# Fitting a minibinder to a DUF6985 protein

A lone phenylalanine is the only aromatic residue in this site on a DUF6985 domain-containing protein from *Enterocloster clostridioformis*.

Target sequence: MNSNEIEDMSITIKMFGRQYTISLIFRLRENAGSACITPEMVAAAKKFSENINVKIAEATTAIRHFYETEVKDRAEDGFCEYSKLCTSADLCKVVKPSRIYIDDVNDGNTSEVFLGFIFECSWNKDGFAIRYDSDGNIVGVGTAAIME

Starting 93-residue minibinder: MEELAEEKIRELVEELRRRLPPSVRLKAYPAEEGYLLFVKINGEEGLYYISSENFRVDAIIPPDSENARIVERVVERIRRELPRLVRRYRRRR

Structure prediction before any mutation:
Amino acid sequence: MNSNEIEDMSITIKMFGRQYTISLIFRLRENAGSACITPEMVAAAKKFSENINVKIAEATTAIRHFYETEVKDRAEDGFCEYSKLCTSADLCKVVKPSRIYIDDVNDGNTSEVFLGFIFECSWNKDGFAIRYDSDGNIVGVGTAAIME
Amino acid sequence: MEELAEEKIRELVEELRRRLPPSVRLKAYPAEEGYLLFVKINGEEGLYYISSENFRVDAIIPPDSENARIVERVVERIRRELPRLVRRYRRRR
Repeated sequence: MNSNEIEDMSITIKMFGRQYTISLIFRLRENAGSACITPEMVAAAKKFSENINVKIAEATTAIRHFYETEVKDRAEDGFCEYSKLCTSADLCKVVKPSRIYIDDVNDGNTSEVFLGFIFECSWNKDGFAIRYDSDGNIVGVGTAAIME
Repeated sequence: MEELAEEKIRELVEELRRRLPPSVRLKAYPAEEGYLLFVKINGEEGLYYISSENFRVDAIIPPDSENARIVERVVERIRRELPRLVRRYRRRR
């Protein structure tokens, strides 16, 4: 995949009881089409940004659920410091927001705008990602591979 | 459809910058049917979309402080000047 990224914009968010400044990045894909930002990408970014606090709350819930169901039981025996996170603020011990992508899947026949909220995490060096459709609905959670 | 090559976008941005106070940082990127405009002034920043059809401005991520009006005034000045500059660059073909 060939891509260019426009990352001149940062946003400041409050998540996990902490404040973070992260990049908001438009990803431009050149495979099968113009390397150009579309009105659909702009609209999706605007909608997501206008609802950022709701999106943060939804992301926090999704991350906590993923951690509790897929991550905590794989910890080494005898060390359970992070096996149970009592509040959403405890998530700062294992995950932190890194960046947001506005992206487009273009396979030559269709184009689908989506967003990715990307996190660094303690359980995977490739990080954790939440994928949203252009309306801001969560459509996937996992590693950065869901953004491909 | 009116399409500006990336090099002409850089020229347009530089011309806009020369018409603004030196404290203004400005970048513009080509977008379908418009321009994605990044503006930063004294730590205030905003992201805007300007239609190439009617030069309407949509704020994608406006500044969120009391000083946001400074950025918005610069963007409005850009909106008013942009049609003349775009027309001029197209005629230079």

All structures and binding changes here are computed, with none measured in the lab. Each design modifies the template, the best binder so far. Residues are the binder's unless marked as the target's.

## 1. Position 31

A31, on strand 1, touches target I37. What happens to binding with A31->V?

It likely rises sharply, and this becomes the template. Valine keeps the contact, while P30 gains backbone hydrogen bonds to target S34 and A35, and L36 reaches target V42. Valine suits strands and may steady this edge.

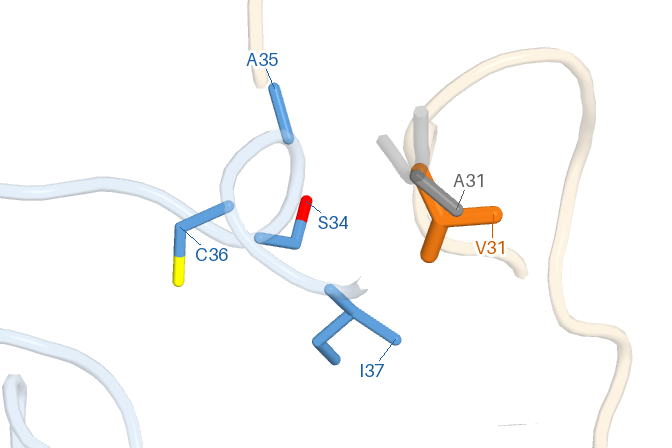
A31->V near target S34, A35, C36 and I37, with the old side chain gray, the new orange and target residues blue. Dashes in these pictures mark polar contacts in a single prediction; the discussion ignores those that don't recur across predictions.

## 2. Position 27

K27, on strand 1, forms a salt bridge with target D8. Is K27->E affinity-enhancing, affinity-reducing or neutral?

Strongly affinity-reducing, by prediction. No reliable binding pose emerges, probably because like charges now face each other.

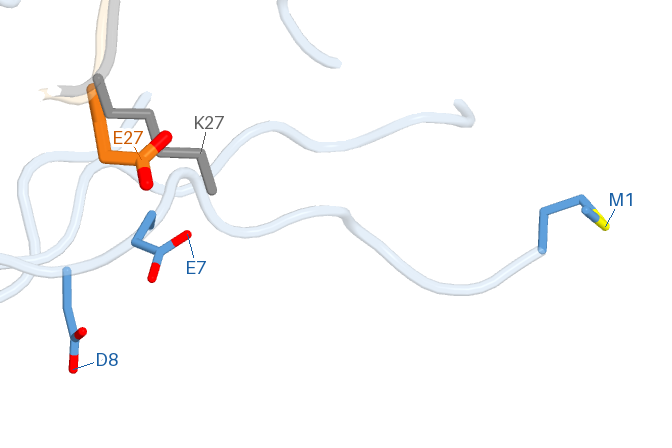
K27->E near target E7 and D8.

## 3. Positions 27, 45 and 58

K27 pairs with target D8, and D58 with target K46. E45, on strand 3, touches target M9 and hydrogen-bonds to the target's S10 backbone. Which way would K27->Y, E45->K and D58->Y move binding?

Steeply downward, in the model. The placement becomes uncertain. Both salt bridges are forfeited and a charge is reversed, so no single cause stands out.

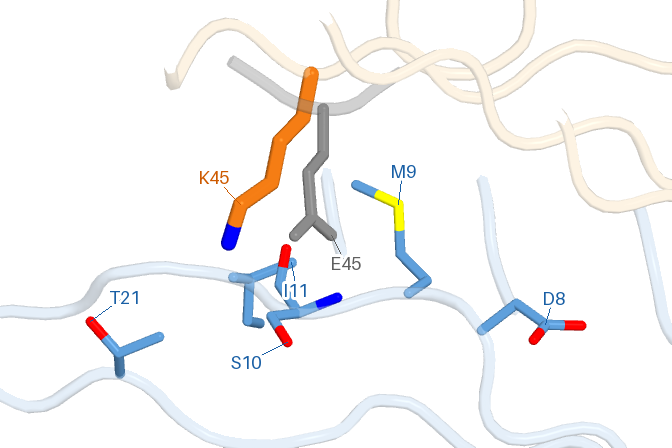
E45->K, overlaid on the template's pose, near target D8, M9 and S10.

## 4. Positions 31, 32 and 36

V31 touches target I37, loop residue E32 bonds to that residue's backbone, and L36 meets target F26, I37 and V42. Do V31->R, E32->R and L36->I cost us binding?

Yes, the predicted loss is large, with no dependable pose. Two long, charged arginines and a reshaped side chain may together disrupt this nonpolar patch.

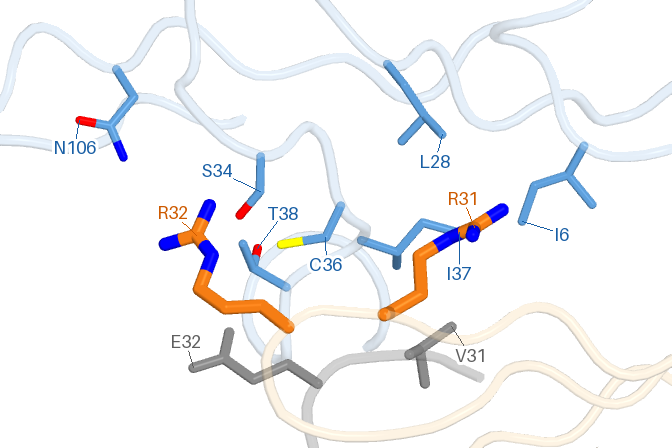
V31->R and E32->R near target S34, I37 and T38.

## 5. Positions 45 and 49

On strand 3, E45 contacts target M9 and S10, and Y49 rests against target V42. What becomes of binding with E45->F and Y49->R?

It likely plummets, and the model cannot settle on a complex. Phenylalanine lacks glutamate's hydrogen-bonding groups, and arginine brings charge toward a valine; either could hurt.

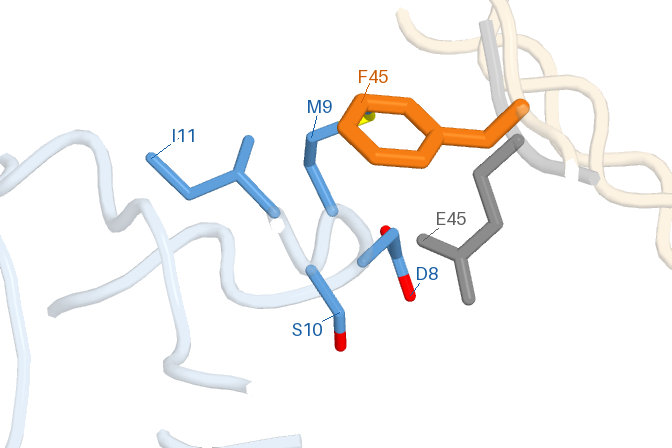
E45->F, overlaid on the template's pose, near target M9 and S10.

## 6. Position 38

F38, on strand 2, lies against target I6, D8 and M9. Does F38->V enhance affinity, reduce it or leave it alone?

It greatly reduces predicted affinity, leaving no trustworthy pose. Valine is presumably too small to replace the ring.

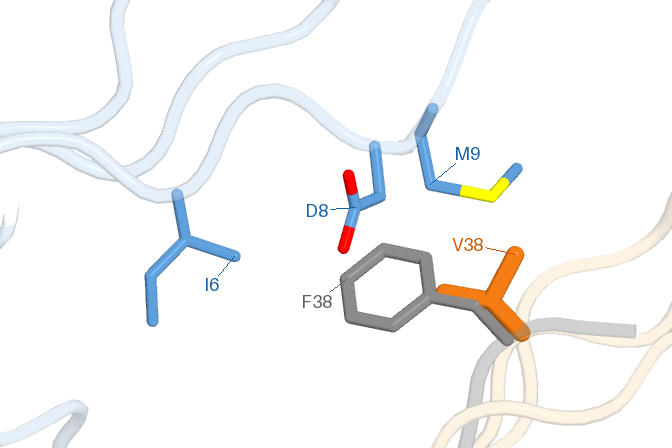
F38->V near target I6, D8 and M9.

## 7. Positions 45 and 60

E45 contacts target M9 and S10, while I60, on strand 4, touches target V42, A45 and K46. In what direction, if any, would E45->D and I60->V move binding?

Upward, the model says, making this the template. D45 retains the backbone hydrogen bond, V60 still meets target V42 and K46, and F38 now reaches target F26. Shorter side chains may allow closer seating, though neither substitution is tested alone.

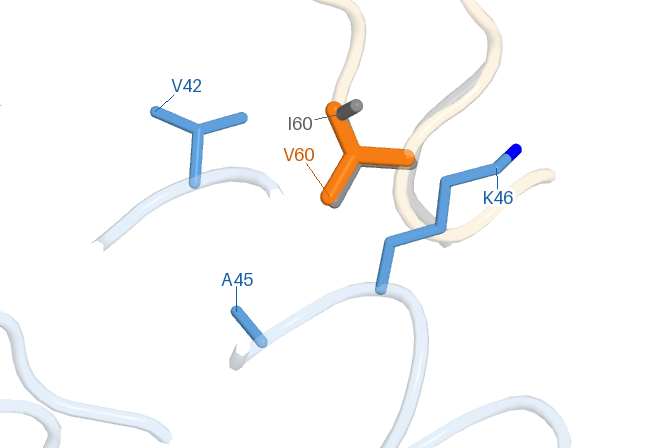
I60->V near target V42, A45 and K46.

## 8. Position 30

The backbone of P30, on strand 1, hydrogen-bonds to target S34 and A35. Is there a binding cost to P30->R?

Yes, a heavy one is predicted. R30 makes no lasting contact, and neighboring Y29 and E32 also release target S34 and A35. Proline's rigidity may help in this template.

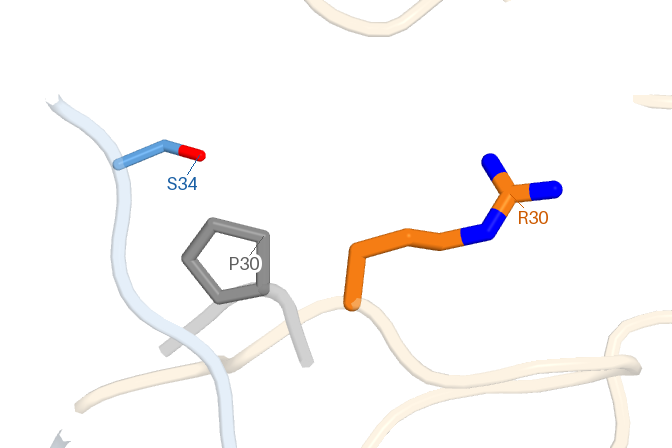
P30->R near target S34.

## 9. Positions 38 and 93

F38 touches target I6, D8, M9 and F26; terminal R93 has no stable contact. What happens to binding with F38->L and R93->Q?

It likely falls. The binder shifts, L38 meets target E7 and M9, and K27 trades target D8 for E7. Y29 loses target D8 too, suggesting that the missing ring helped align the interface.

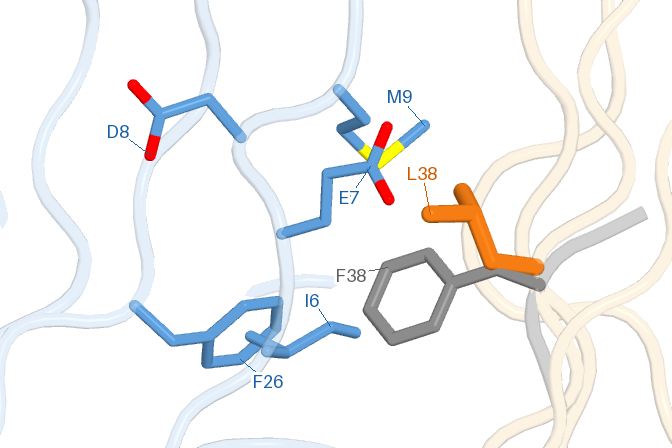
F38->L near target I6, E7, D8, M9 and F26.

## 10. Positions 30, 65 and 83

P30 bonds to target S34 and A35. S65, in a loop, and P83, in helix 2, make no lasting target contact. How would you classify P30->R with S65->G and P83->E?

Affinity-enhancing, by prediction, and this becomes the template. R30 now keeps both backbone bonds, so proline is not essential. G65 and E83 remain off the interface, and the contacts do not explain the reversal from design 8.

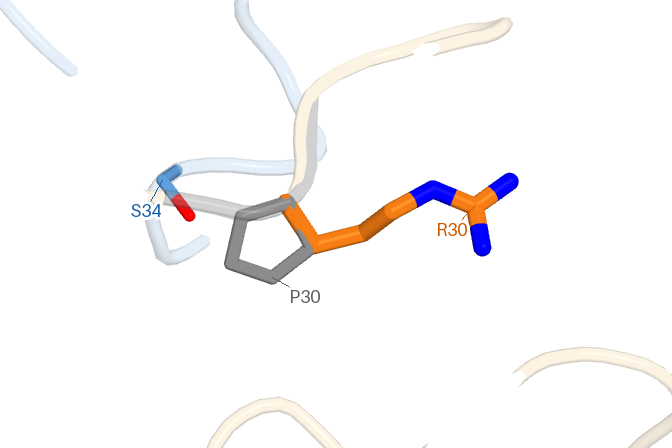
P30->R near target S34.

## 11. Positions 29, 58 and 61

Y29 touches target I6 and S34 and hydrogen-bonds to target D8. On strand 4, D58 pairs with target K46, and I61 meets target M9 and S49. Where would Y29->H, D58->L and I61->Y take binding?

Far downward, in the model. Y61 adds target I11 and H29 keeps the hydrogen bond, but H29 covers less surface, L58 cannot form the salt bridge, and R30 loses its backbone bonds. These losses probably outweigh the added contact.

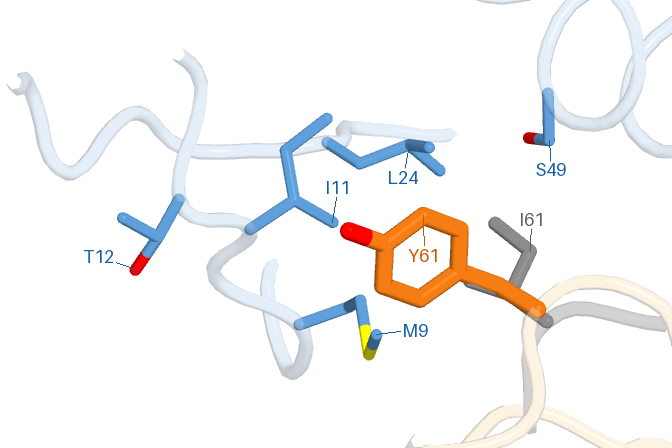
I61->Y near target M9, I11 and S49.

## 12. Positions 29, 42 and 49

Y29 bonds to target D8, Y49 touches target V42, and loop residue N42 has no regular target partner. Do Y29->F, N42->D and Y49->F sacrifice binding?

Yes, a great deal, by prediction. F29 retains only target I6, F49 loses its contact, and R30's backbone bonds vanish. The tyrosine hydroxyls may matter, although N42->D could contribute.

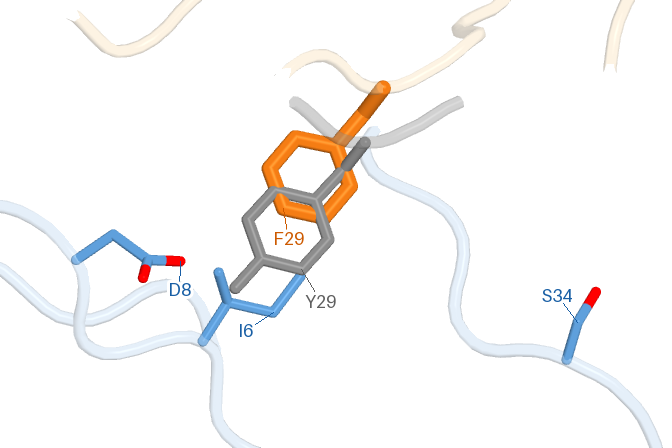
Y29->F near target I6, D8 and S34.

## 13. Positions 30 and 38

R30 bonds to target S34 and A35, and F38 spans target I6, D8, M9 and F26. How does binding respond to R30->P and F38->L?

It likely declines. P30 preserves the backbone bonds, but L38 again meets target E7 and M9, while K27 and Y29 release target D8. This echo of design 9 points toward the leucine.

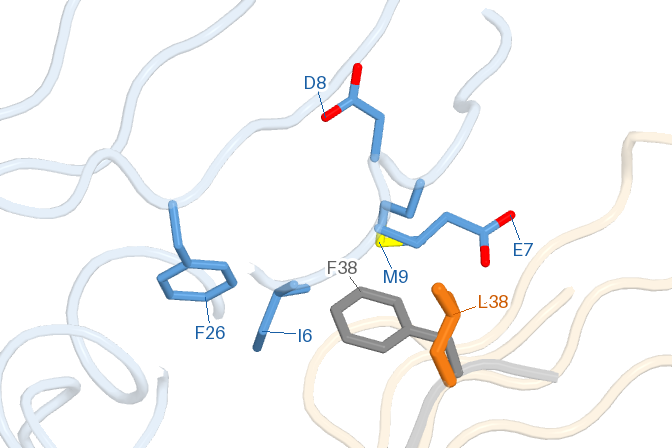
F38->L near target I6, E7, D8, M9 and F26.

## 14. Positions 31, 46 and 61

V31 touches target I37, G46 grazes target M9, and I61 meets target M9 and S49. Are V31->T, G46->A and I61->M together enhancing, reducing or neutral for affinity?

Strongly reducing, the model suggests. T31 and A46 keep their contacts and M61 adds target L24 and A45, yet R30's backbone bonds disappear. Polar threonine may unsettle that edge, but its effect is not isolated.

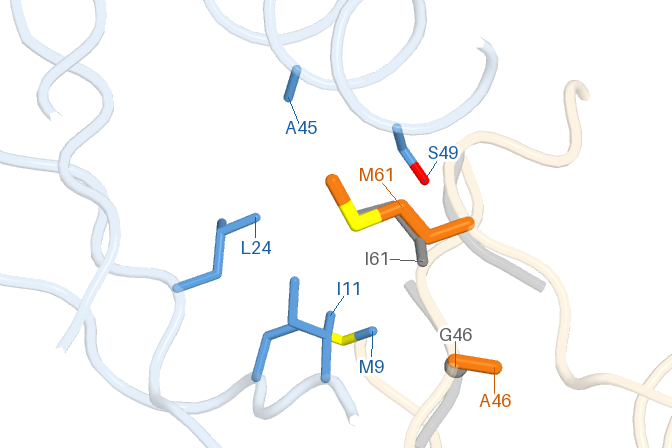
I61->M and G46->A near target M9, L24 and A45.

## 15. Position 47

L47, on strand 3, sits against target F26. Which way, if any, would L47->G push binding?

Sharply downward, by prediction, with no credible pose. Glycine probably leaves a cavity beside the ring and loosens the strand.

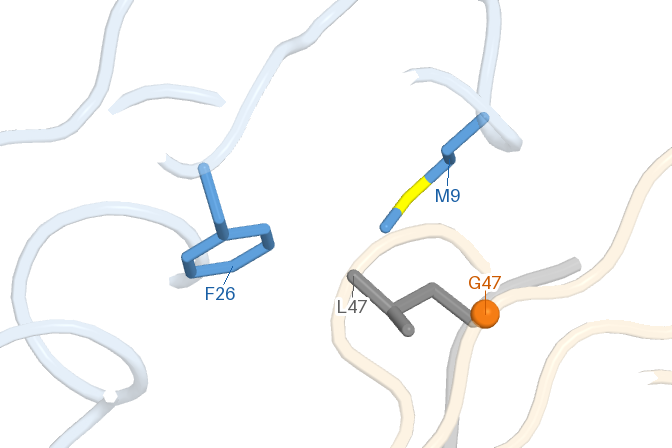
L47->G near target M9 and F26.

## 16. Position 45

D45 touches target M9 and bonds to the target's S10 backbone. Does D45->Q cost any binding?

Yes, the computed loss is large. Q45 keeps both contacts and adds a hydrogen bond to target S10, but the distant R30 backbone bonds are lost. A short acid may seat the binder better, though the local contacts do not explain the drop.

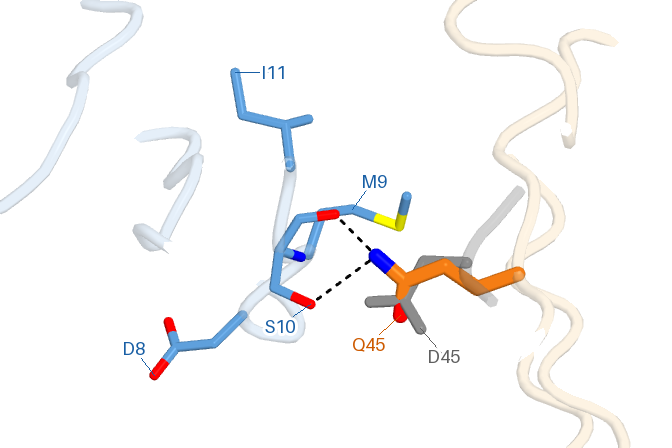
D45->Q near target M9 and S10.

## 17. Position 6

E6, in helix 1, only brushes target S34. What happens to binding with E6->I?

It likely weakens. The isoleucine makes no persistent contact, and D58 loses its salt bridge to target K46. Why so peripheral a substitution does this is unclear.

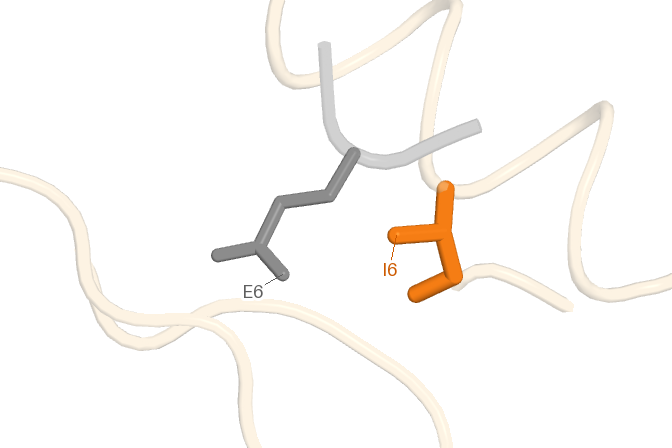
E6->I, with the old binder overlaid on the new pose.

## What this target wants

Design 10 is the best overall, with a confidently modelled interface and far better predicted binding than the start. It carries P30->R, A31->V, E45->D, I60->V, S65->G and P83->E.

Final sequence: MEELAEEKIRELVEELRRRLPPSVRLKAYRVEEGYLLFVKINGEDGLYYISSENFRVDAVIPPDGENARIVERVVERIRRELERLVRRYRRRR

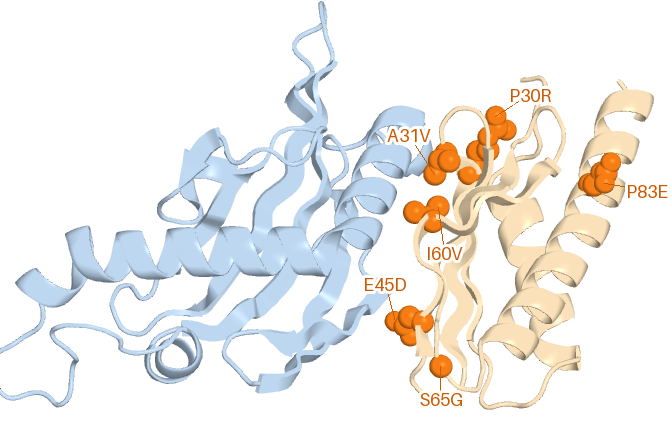
The final complex, with the target pale blue, the binder pale orange and substituted side chains as orange spheres.

The predictions favor a nonpolar center, with F38 and L47 against target F26, L36 reaching target I37 and V42, and V31 beside target I37. Around it they favor a positive charge at 27 for target D8 and a short acid at 45 near target S10. Backbone hydrogen bonds from positions 30 and 32 secure one edge in the model. Y29, Y49, D58, V60 and I61 complete the interface, though they are only tested in combinations.

The predictions argue against shrinking 38 or 47, making 27 acidic or putting glutamine at 45. They also warn against chasing extra local contacts when the backbone bonds to target S34 and A35 are lost in the exchange.